# Designing a nanobody against an MTTase N-terminal domain

The target is the MTTase N-terminal domain of tRNA-2-methylthio-N(6)-dimethylallyladenosine synthase from Chlorobium luteolum.

Target sequence: RRFYIQTFGCQMNEADSGIIARVLLDAGFRRADTEQDADVVLLNTCAVRENAVEKIAHLLEHLKGAKKRRKTLQVGVLGCVPQHQREEMFSRFPAIDFIAGPDSYRRLPSLIDDAAS

Starting binder, a 123-residue nanobody: QVQLQESGGGLVQAGGSLRLSCTTSGRTFSIEALSWFRQAPGEEREFVGAILWDDDEEYYADSVKGRFTISRDNAKNTFYLQMNSLKTEDTAVYYCAAIGHDTEGNGYYIKYWGQGTQVTVSS

This is the structural model for those sequences.
């Protein structure tokens, strides 16, 4: 399976991006060149500001349409998302399959499998 | 693995009512919220409403406020969508979705989907 990482709201720490990519590569995933080529799209919201939800919203609406055409497409939101914001995101955006914080990045392959079932 | 199954769909006249059920089963899982979504033919899936586990706070889409109500029966592991004053625009496949996490896990949350139940509102 191929993954694509999109960063929002702040300059992403290369160590976090490297950890995420390494975990997925070690589990047999491969990089996609674009989100259109991905089986898993990860939206990295590290250090999310209040209006970052609106920046993510446009891509999530696009991915909702993409999931209609690509039924195996998985979409995850990564970062330290507070409970209220997390609940809002799940309720507003049917495209989101999972939300994961940094402590769960090493478990991403199993999370993606759980979300797909 | 969490399983969700919707039931209670069917054909109903405009102005009528239906109650949908969503039964959860499977391994022990800490549910944080349950949501209802719907998808009309040729349209994208849209949010209908949600109930949060810890404080029973309810959220509804503007198009259904005052007509639809979510409730739960913890003894039966079942959630309900009461739909009143139905309109032809409410015709769709209705899906429940649960948001939860592994009782052993930390820092991640997964949305689980049911298979859907058809609601058809005739004029």
């Amino acid at each position: 399976r191929r993954f694509y990482i999109q960063t929002f709201g702040c300059q992403m720490n290369e160590a976090d991006s490297g950890i995420i990519a390494r975990v997925l590569l070690d589990a047999g995933f491969r990089r996609a060149d674009t989100e259109q080529d991905a089986d898993v799209v990860l939206l990295n919201t590290c250090a999310v500001r209040e209006n970052a939800v609106e920046k993510i919203a446009h891509l999530l609406e696009h991915l909702k349409g993409a999931k209609k055409r690509r039924k195996t497409l998985q979409v995850g939101v990564l970062g330290c998302v507070p409970q209220h914001q997390r609940e809002e995101m799940f309720s507003r955006f049917p495209a989101i399959d999972f939300i994961a914080g940094p402590d769960s990045y090493r478990r991403l392959p199993s999370l993606i499998d759980d979300a797909a079932s | 693995q969490v399983q969700l199954q919707e039931s209670g769909g069917g054909l109903v006249q405009a102005g009528g009512s239906l109650r949908l059920s969503c039964t959860t089963s499977g391994r022990t899982f800490s549910i944080e919220a349950l949501s209802w979504f719907r998808q009309a033919p040729g349209e994208e899936r849209e949010f209908v409403g949600a109930i949060l586990w810890d404080d029973d706070e309810e959220y509804y889409a503007d198009s259904v406020k005052g007509r639809f109500t979510i409730s739960r029966d913890n003894a039966k592991n079942t959630f309900y969508l009461q739909m009143n004053s139905l309109k032809t625009e409410d015709t769709a496949v209705y899906y429940c979705a649960a948001i939860g996490h592994d009782t052993e896990g930390n820092g991640y949350y997964i949305k689980y989907w049911g298979q859907g139940t058809q609601v058809t509102v005739s004029s």

The site centers on the target's strand from Phe98 to Ala100 and the loops at either end. Around it, target helices present nonpolar Phe90 and Leu111 and charged Arg86, Glu87 and Arg107. Numbering runs sequentially along each chain, without an antibody scheme, and CDR1, CDR2 and CDR3 are the binder's variable loops.

Every structure and every effect on binding here is computed, reflecting a structure prediction model's judgment of the interface rather than a measurement. Each variant edits the current lead, the best binder so far, and is compared with it.

## The CDR loops along the strand and neighboring helices

Variant 1. Binder Glu32 forms a salt bridge with target Arg86 but lies against like-charged Glu87, while binder Gly107 hydrogen-bonds through its backbone to target Gly101 and Ser104. What does p.Glu32Ser/p.Gly107Asp do?

Result: Predicted binding is stronger, and this becomes the current lead. Ser32 gives up both charge interactions. Asp107 keeps the Gly101 bond and hydrogen-bonds to target Ser104 and the backbone of Asp103, despite the latter's negative charge. Relieved repulsion or added bonds could contribute, but neither edit is isolated.

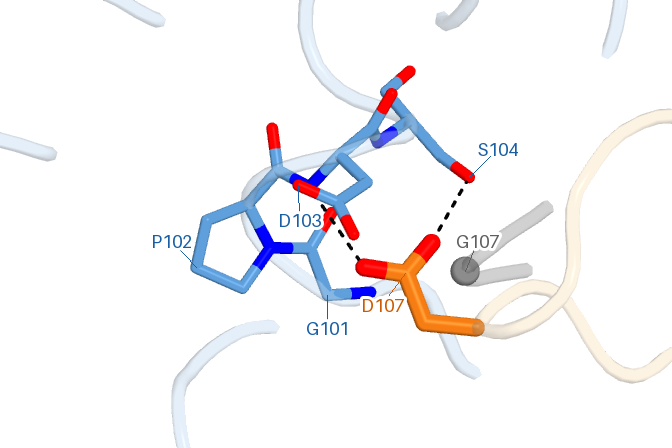
The p.Gly107Asp edit beside target Gly101 to Ser104, with the old residue gray, the new one orange and target residues blue. Here and below, any dashes link polar atoms that lie close in one sampled model; the text goes by what most predictions agree on, which may be fewer bonds.

Variant 2. Binder Asp102 pairs with target Arg107, and binder Asp107 sits against target Gly101, Asp103 and Ser104. How does p.Asp102Trp/p.Asp107Tyr fare?

Result: The pair is computed to be unfavorable and is dropped. Trp102 finds no lasting partner, while Tyr107 leans on target Arg86, Gly101 and Pro102. This packing probably fails to repay the lost salt bridge and hydrogen bonds.

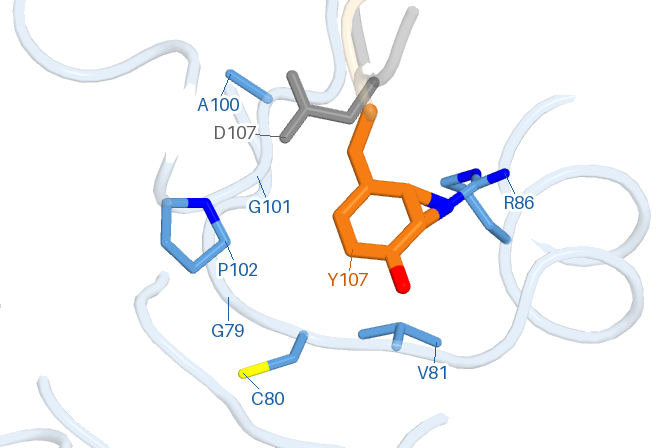
The p.Asp107Tyr edit near target Arg86, Gly101 and Pro102.

Variant 3. Binder Leu52, in CDR2, rests on target His84 and Glu87; binder His101, in CDR3, has no consistent contact. What follows from p.Leu52Arg/p.His101Arg?

Result: The edits are predicted to strengthen binding, and both are kept. Arg52 forms a salt bridge with target Glu87, while Arg101 stays unengaged. Giving an acid a positive partner is a plausible cause, though the edits are not tested separately.

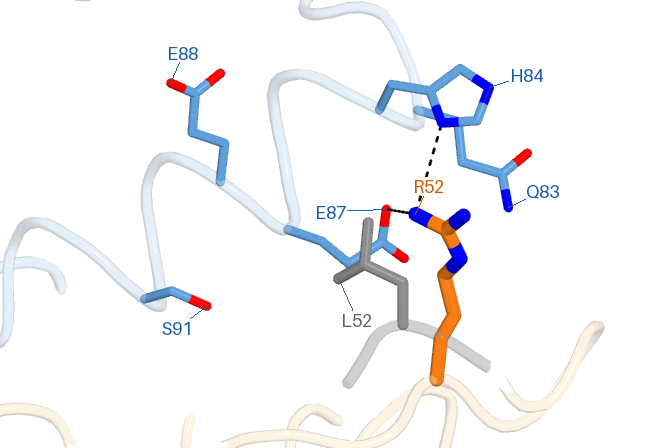
The p.Leu52Arg edit near target His84 and Glu87.

Variant 4. Binder Ser32 now lacks a steady contact. Binder Tyr109 touches target Arg86 and Phe90, hydrogen-bonding to the former; binder Lys111 touches Phe90 and bonds to the target backbone at Pro94, Ile96 and Asp97. What about p.Ser32Glu/p.Tyr109Trp/p.Lys111Leu?

Result: The combination is computed to be favorable and is carried forward. Glu32 regains its salt bridge with target Arg86. Trp109 covers target Arg86, Phe90 and Ile99, and binder Leu111 meets target Phe90 and Pro94. Backbone pairing with target Ile99 and Asp97 persists. Fuller nonpolar packing, the salt bridge or both may be responsible.

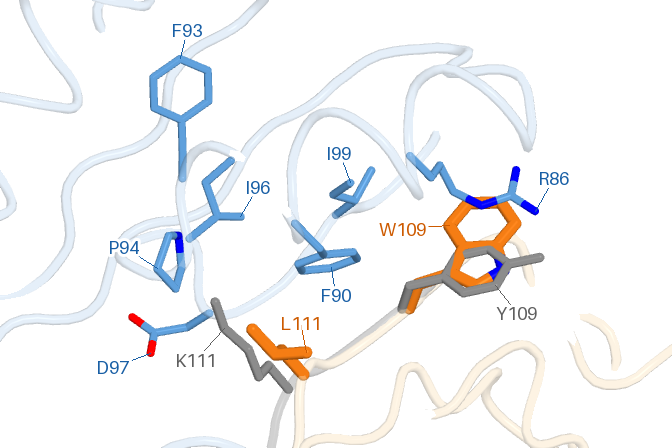
The p.Tyr109Trp/p.Lys111Leu edits with target Arg86, Phe90, Pro94 and Ile99.

Variant 5. Binder Asp107 hydrogen-bonds to target Gly101, Asp103 and Ser104. What does the reversion p.Asp107Gly do?

Result: Predicted binding is essentially unchanged, and the current lead keeps Asp107. Glycine still bonds to Gly101 and Ser104 through its backbone. The aspartate's extra bonds may be offset by repulsion from target Asp103.

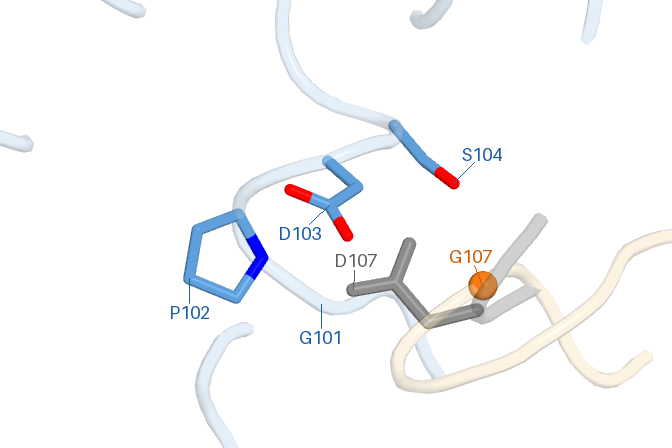
The p.Asp107Gly edit beside target Gly101 to Ser104.

## CDR3 and the nonpolar surfaces flanking the strand

Variant 6. Binder Tyr108 contacts target Phe98, Ala100 and Leu111, and binder Trp109 contacts target Arg86, Phe90 and Ile99. What happens with p.Tyr108Ile/p.Trp109Arg?

Result: Predicted binding is much weaker, and the variant is discarded. The model cannot place the binder reliably, so new contacts are unknown. Arginine may be repelled by target Arg86, but two aromatic side chains are removed at once.

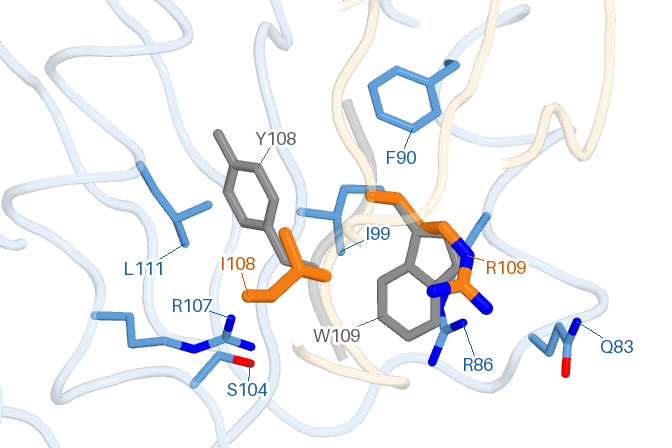
The p.Tyr108Ile/p.Trp109Arg edits with target Arg86, Phe90, Ile99 and Leu111.

Variant 7. The same two binder rings lie on either side of the target strand. How does p.Tyr108Leu/p.Trp109Gln compare with the current lead?

Result: It is predicted to be very harmful and is set aside. Again no trustworthy arrangement emerges, possibly because the smaller side chains cannot replace the rings' packing.

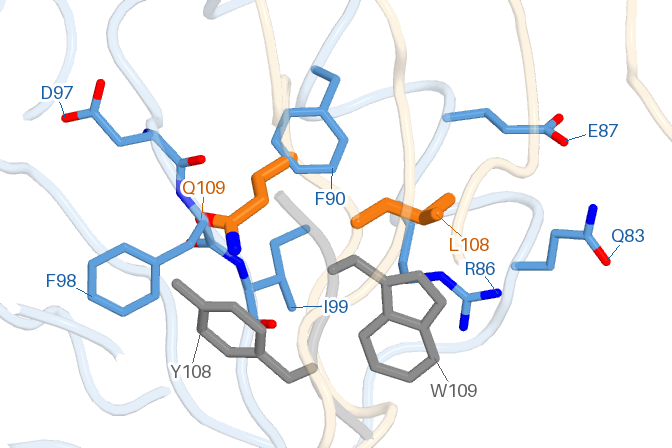
The p.Tyr108Leu/p.Trp109Gln variant overlaid on the earlier design's pose, near target Arg86, Phe90 and Phe98.

Variant 8. Binder Leu111 nestles against target Phe90 and Pro94. What is the effect of p.Leu111Ser?

Result: The edit is predicted to weaken binding, so leucine stays. Serine still touches Phe90 and adds a bond to the backbone of target Ile96, but both it and binder Phe37 are out of contact with Pro94. Binder Glu44 also loses target Lys64. Nonpolar coverage seems worth more here than another hydrogen bond.

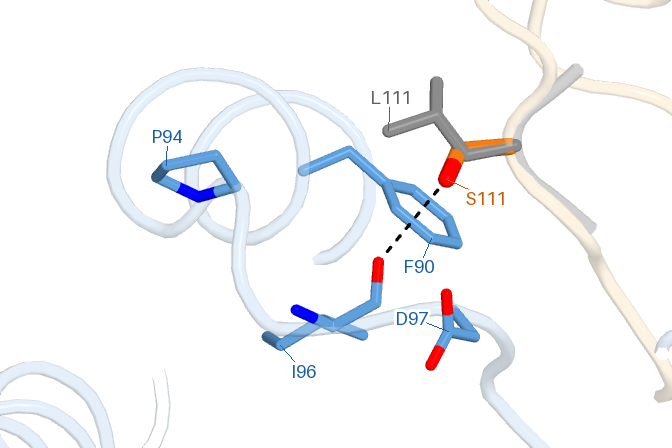
The p.Leu111Ser edit with target Phe90, Pro94, Ile96 and Asp97.

Variant 9. Binder Trp109 spans target Arg86, Phe90 and Ile99. What does p.Trp109Gln do alone?

Result: Predicted binding is far weaker, with no dependable placement, and tryptophan is retained. This edit suffices for a large loss, probably because glutamine lacks the broad ring that covers this patch.

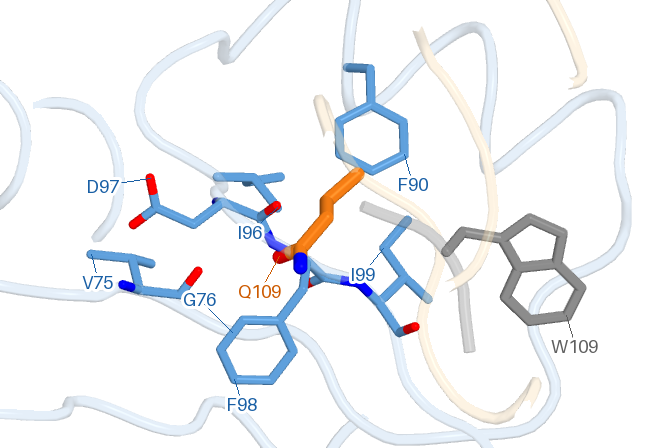
The p.Trp109Gln variant overlaid on the earlier design's pose, near target Phe90 and Ile99.

Variant 10. Binder Trp109 touches positive Arg86 as well as nonpolar Phe90 and Ile99 on the target. How does p.Trp109Glu fare?

Result: It is computed to be strongly unfavorable and is rejected. The binder's position is too uncertain to read contacts. Any attraction to Arg86 presumably cannot compensate for lost packing and a charge beside nonpolar residues.

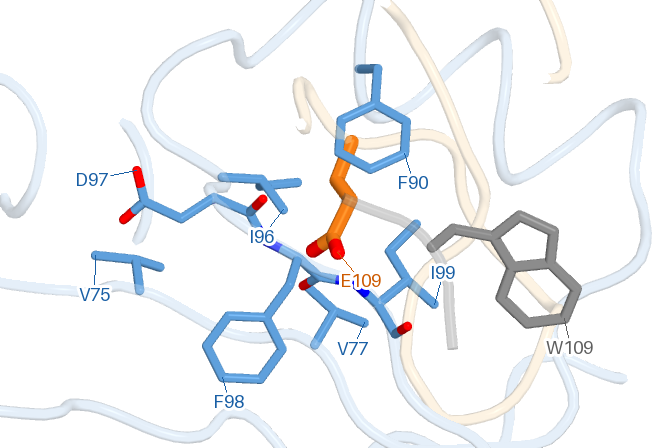
The p.Trp109Glu variant overlaid on the earlier design's pose, near target Phe90, Asp97 and Ile99.

## CDR2, CDR3 and the polar rim

Variant 11. Binder Trp53, in CDR2, makes no sustained target contact. What does p.Trp53Ala do?

Result: The edit is predicted to be helpful and joins the current lead. Ala53 is likewise out of contact, although binder Gln1 gains a bond to the backbone of target Asp114. The local contacts do not explain the gain.

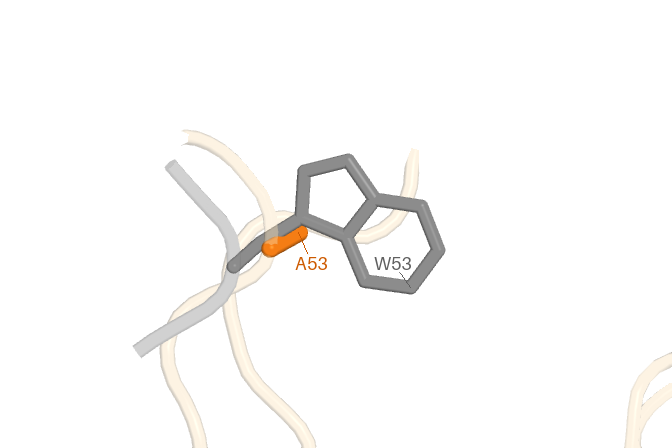
The p.Trp53Ala edit, with no target residue near enough to draw.

Variant 12. Binder Arg52 pairs with target Glu87, and binder Asp107 bonds to target Gly101, Asp103 and Ser104. What follows from p.Arg52Tyr/p.Asp107Asn?

Result: Predicted binding is much weaker, and neither edit is kept. Tyr52 touches Glu87 without a salt bridge, while Asn107 still bonds to all three partners. Since glycine is tolerated at binder position 107, the lost charge pair is the likelier cause, though it is not isolated.

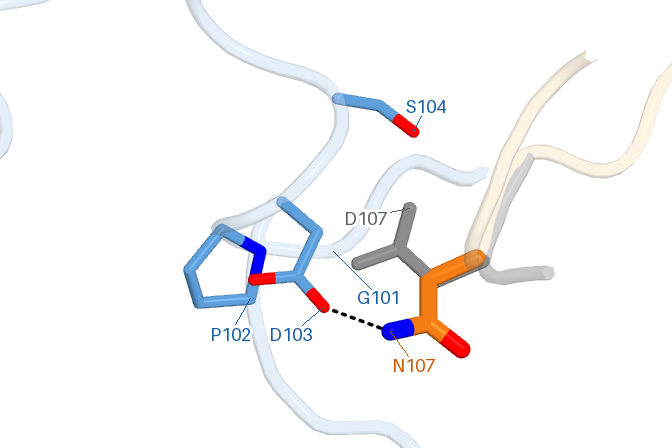
The p.Asp107Asn edit beside target Gly101 to Ser104.

Variant 13. Binder Asp102 forms a salt bridge with target Arg107. What is the effect of p.Asp102Tyr?

Result: The change is computed to be unfavorable, so aspartate remains. Tyr102 reaches target Leu111 and hydrogen-bonds to Asp114, but the salt bridge disappears and binder Ile110 loses target Phe98 and Ala115. Those losses apparently outweigh the new contacts.

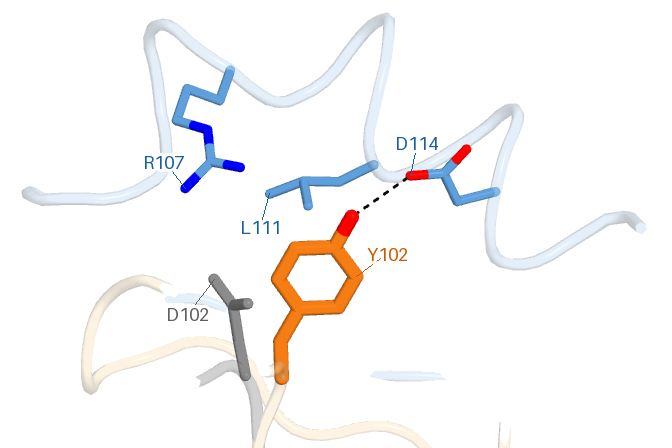
The p.Asp102Tyr edit with target Arg107, Leu111 and Asp114.

Variant 14. Binder Gly100, in CDR3, has no regular target partner. What happens with p.Gly100Val?

Result: It is predicted to be harmless but no improvement, and is not adopted. Valine also finds no partner, which may be why it matters little.

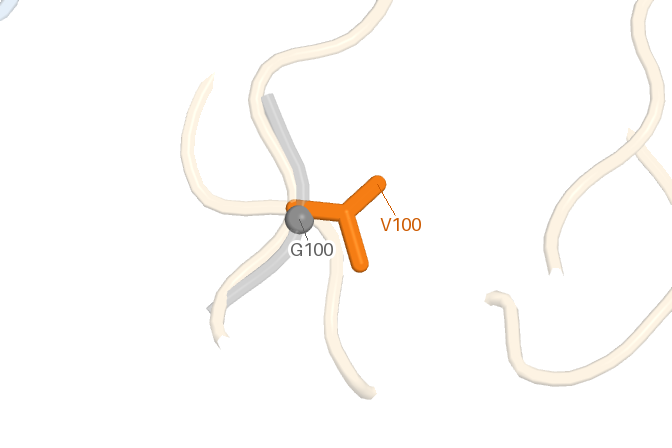
The p.Gly100Val edit, with no target residue in drawing range.

Variant 15. Binder Gly105 only grazes target Arg107, while binder Asp107 lies against target Gly101, Asp103 and Ser104. What about p.Gly105Asp/p.Asp107Thr?

Result: The pair is predicted to weaken binding and is dropped. Thr107 keeps similar partners, and Asp105 bonds to target Ser104 and pairs with Arg107. However, binder Asp102 loses its own bridge to that arginine. One salt bridge may merely replace another, while losing glycine may strain the loop.

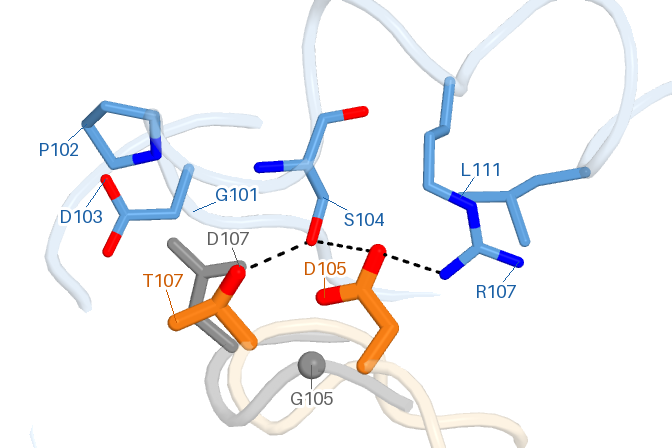
The p.Gly105Asp/p.Asp107Thr edits with target Gly101, Asp103, Ser104 and Arg107.

Variant 16. Binder Tyr108 rests on target Phe98, Ala100 and Leu111. What does p.Tyr108Ile do alone?

Result: Predicted binding is about the same, and tyrosine stays. Isoleucine settles against target Ser104, Arg107 and Leu111, apparently an adequate substitute. This suggests that the large loss in variant 6 comes mainly from replacing binder Trp109.

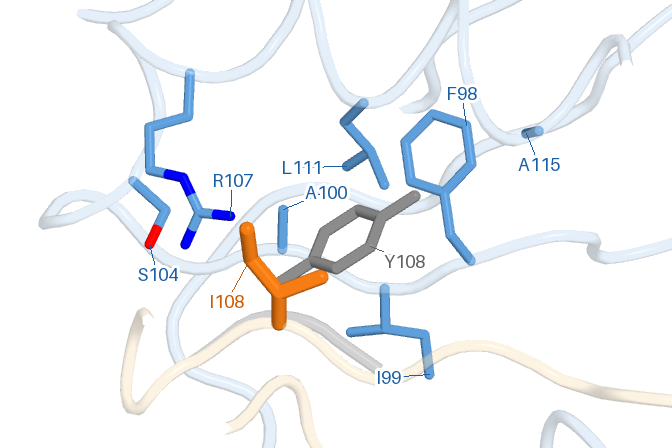
The p.Tyr108Ile edit with target Phe98, Ala100, Ser104, Arg107 and Leu111.

Variant 17. Binder Asp54, in CDR2, just brushes target Gln83. How does p.Asp54Asn fare?

Result: The edit is computed to be neutral, and the current lead stands. Asn54 holds no steady contact, so this peripheral charge probably contributes little.

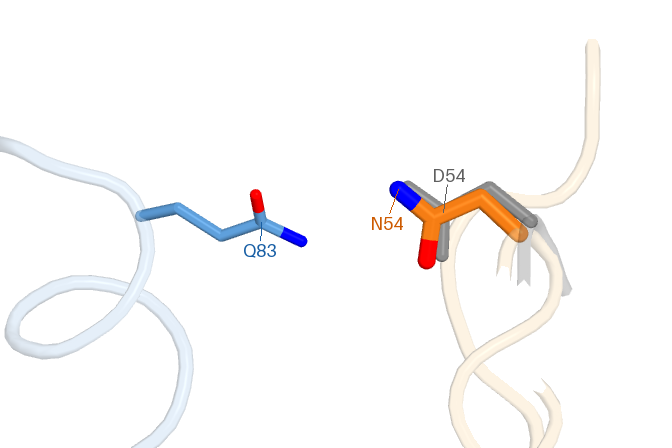
The p.Asp54Asn edit near target Gln83.

Variant 18. Binder Asn106, in CDR3, has no persistent target contact in the current lead. What follows from p.Asn106Ala?

Result: Predicted binding is stronger, and the edit is kept. Ala106 has no partner either, but nearby binder Tyr108 exchanges target Phe98 for Ser104 and Arg107. The loop may settle differently, though the contacts give no clear explanation.

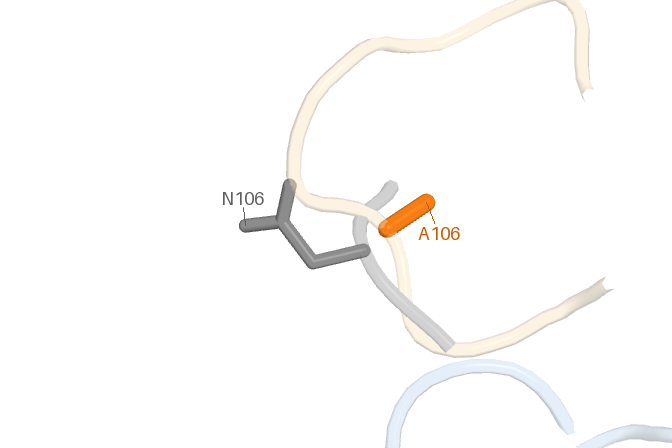
The p.Asn106Ala edit, with no target residue close enough to show.

Variant 19. Binder Glu104, also in CDR3, makes no stable contact with the target. What does p.Glu104Gly do?

Result: It is predicted to be harmful, so glutamate is retained. Gly104 is equally unengaged, and the contacts do not account for the loss. Added loop flexibility is one possibility.

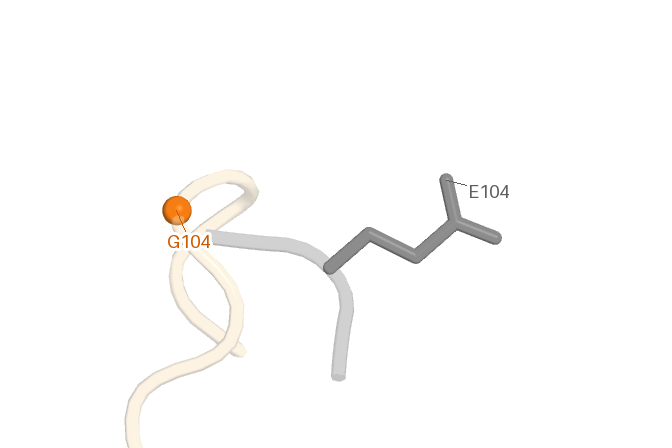
The p.Glu104Gly edit, with the old binder overlaid on the new pose and no target residue near enough to draw.

## The whole interface

The best design overall is variant 18, with a confidently modelled interface and much stronger predicted binding than the start. Its net edits are p.Leu52Arg/p.Trp53Ala/p.His101Arg/p.Asn106Ala/p.Gly107Asp/p.Tyr109Trp/p.Lys111Leu.

Final sequence: QVQLQESGGGLVQAGGSLRLSCTTSGRTFSIEALSWFRQAPGEEREFVGAIRADDDEEYYADSVKGRFTISRDNAKNTFYLQMNSLKTEDTAVYYCAAIGRDTEGADYWILYWGQGTQVTVSS

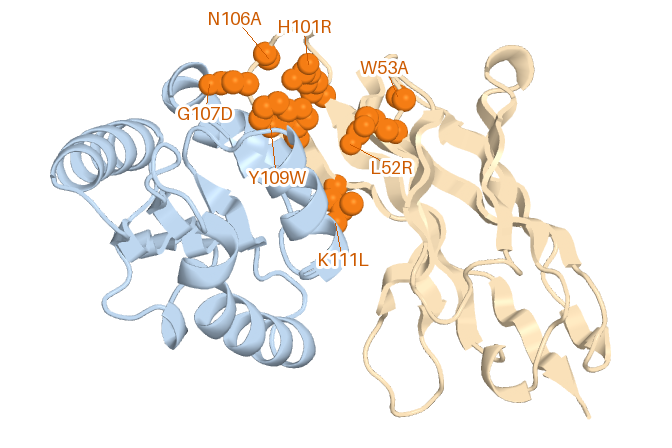
The final complex, with the target pale blue, the binder pale orange and side chains that differ from the start as orange spheres.

The predictions favor a CDR3 that runs along the target strand, pairing the backbone of binder positions 107, 109 and 111 with target Gly101, Ile99 and Asp97. The clearest side-chain preference is a large aromatic at 109, tryptophan in the best design, over target Arg86, Phe90 and Ile99. Beside it, they favor nonpolar leucine at 111 against target Phe90 and Pro94, with binder framework residues Phe37 and Trp113 also covering that proline. Binder position 108 accepts tyrosine or isoleucine, and 107 accepts aspartate or glycine.

Around this core, the favored design matches charges: binder Arg52 with target Glu87, and binder Glu32 with target Arg86, although neither is tested alone. Aspartate is preferred to tyrosine at binder position 102, even though its salt bridge is absent from the final model. Away from direct contact, the predictions favor alanine at binder positions 53 and 106, for reasons that remain unclear.

Above all, the predictions argue against glutamine or a charged residue at binder position 109. They also disfavor serine at 111, glycine at 104, and variants that trade a salt bridge on the rim for aromatic bulk.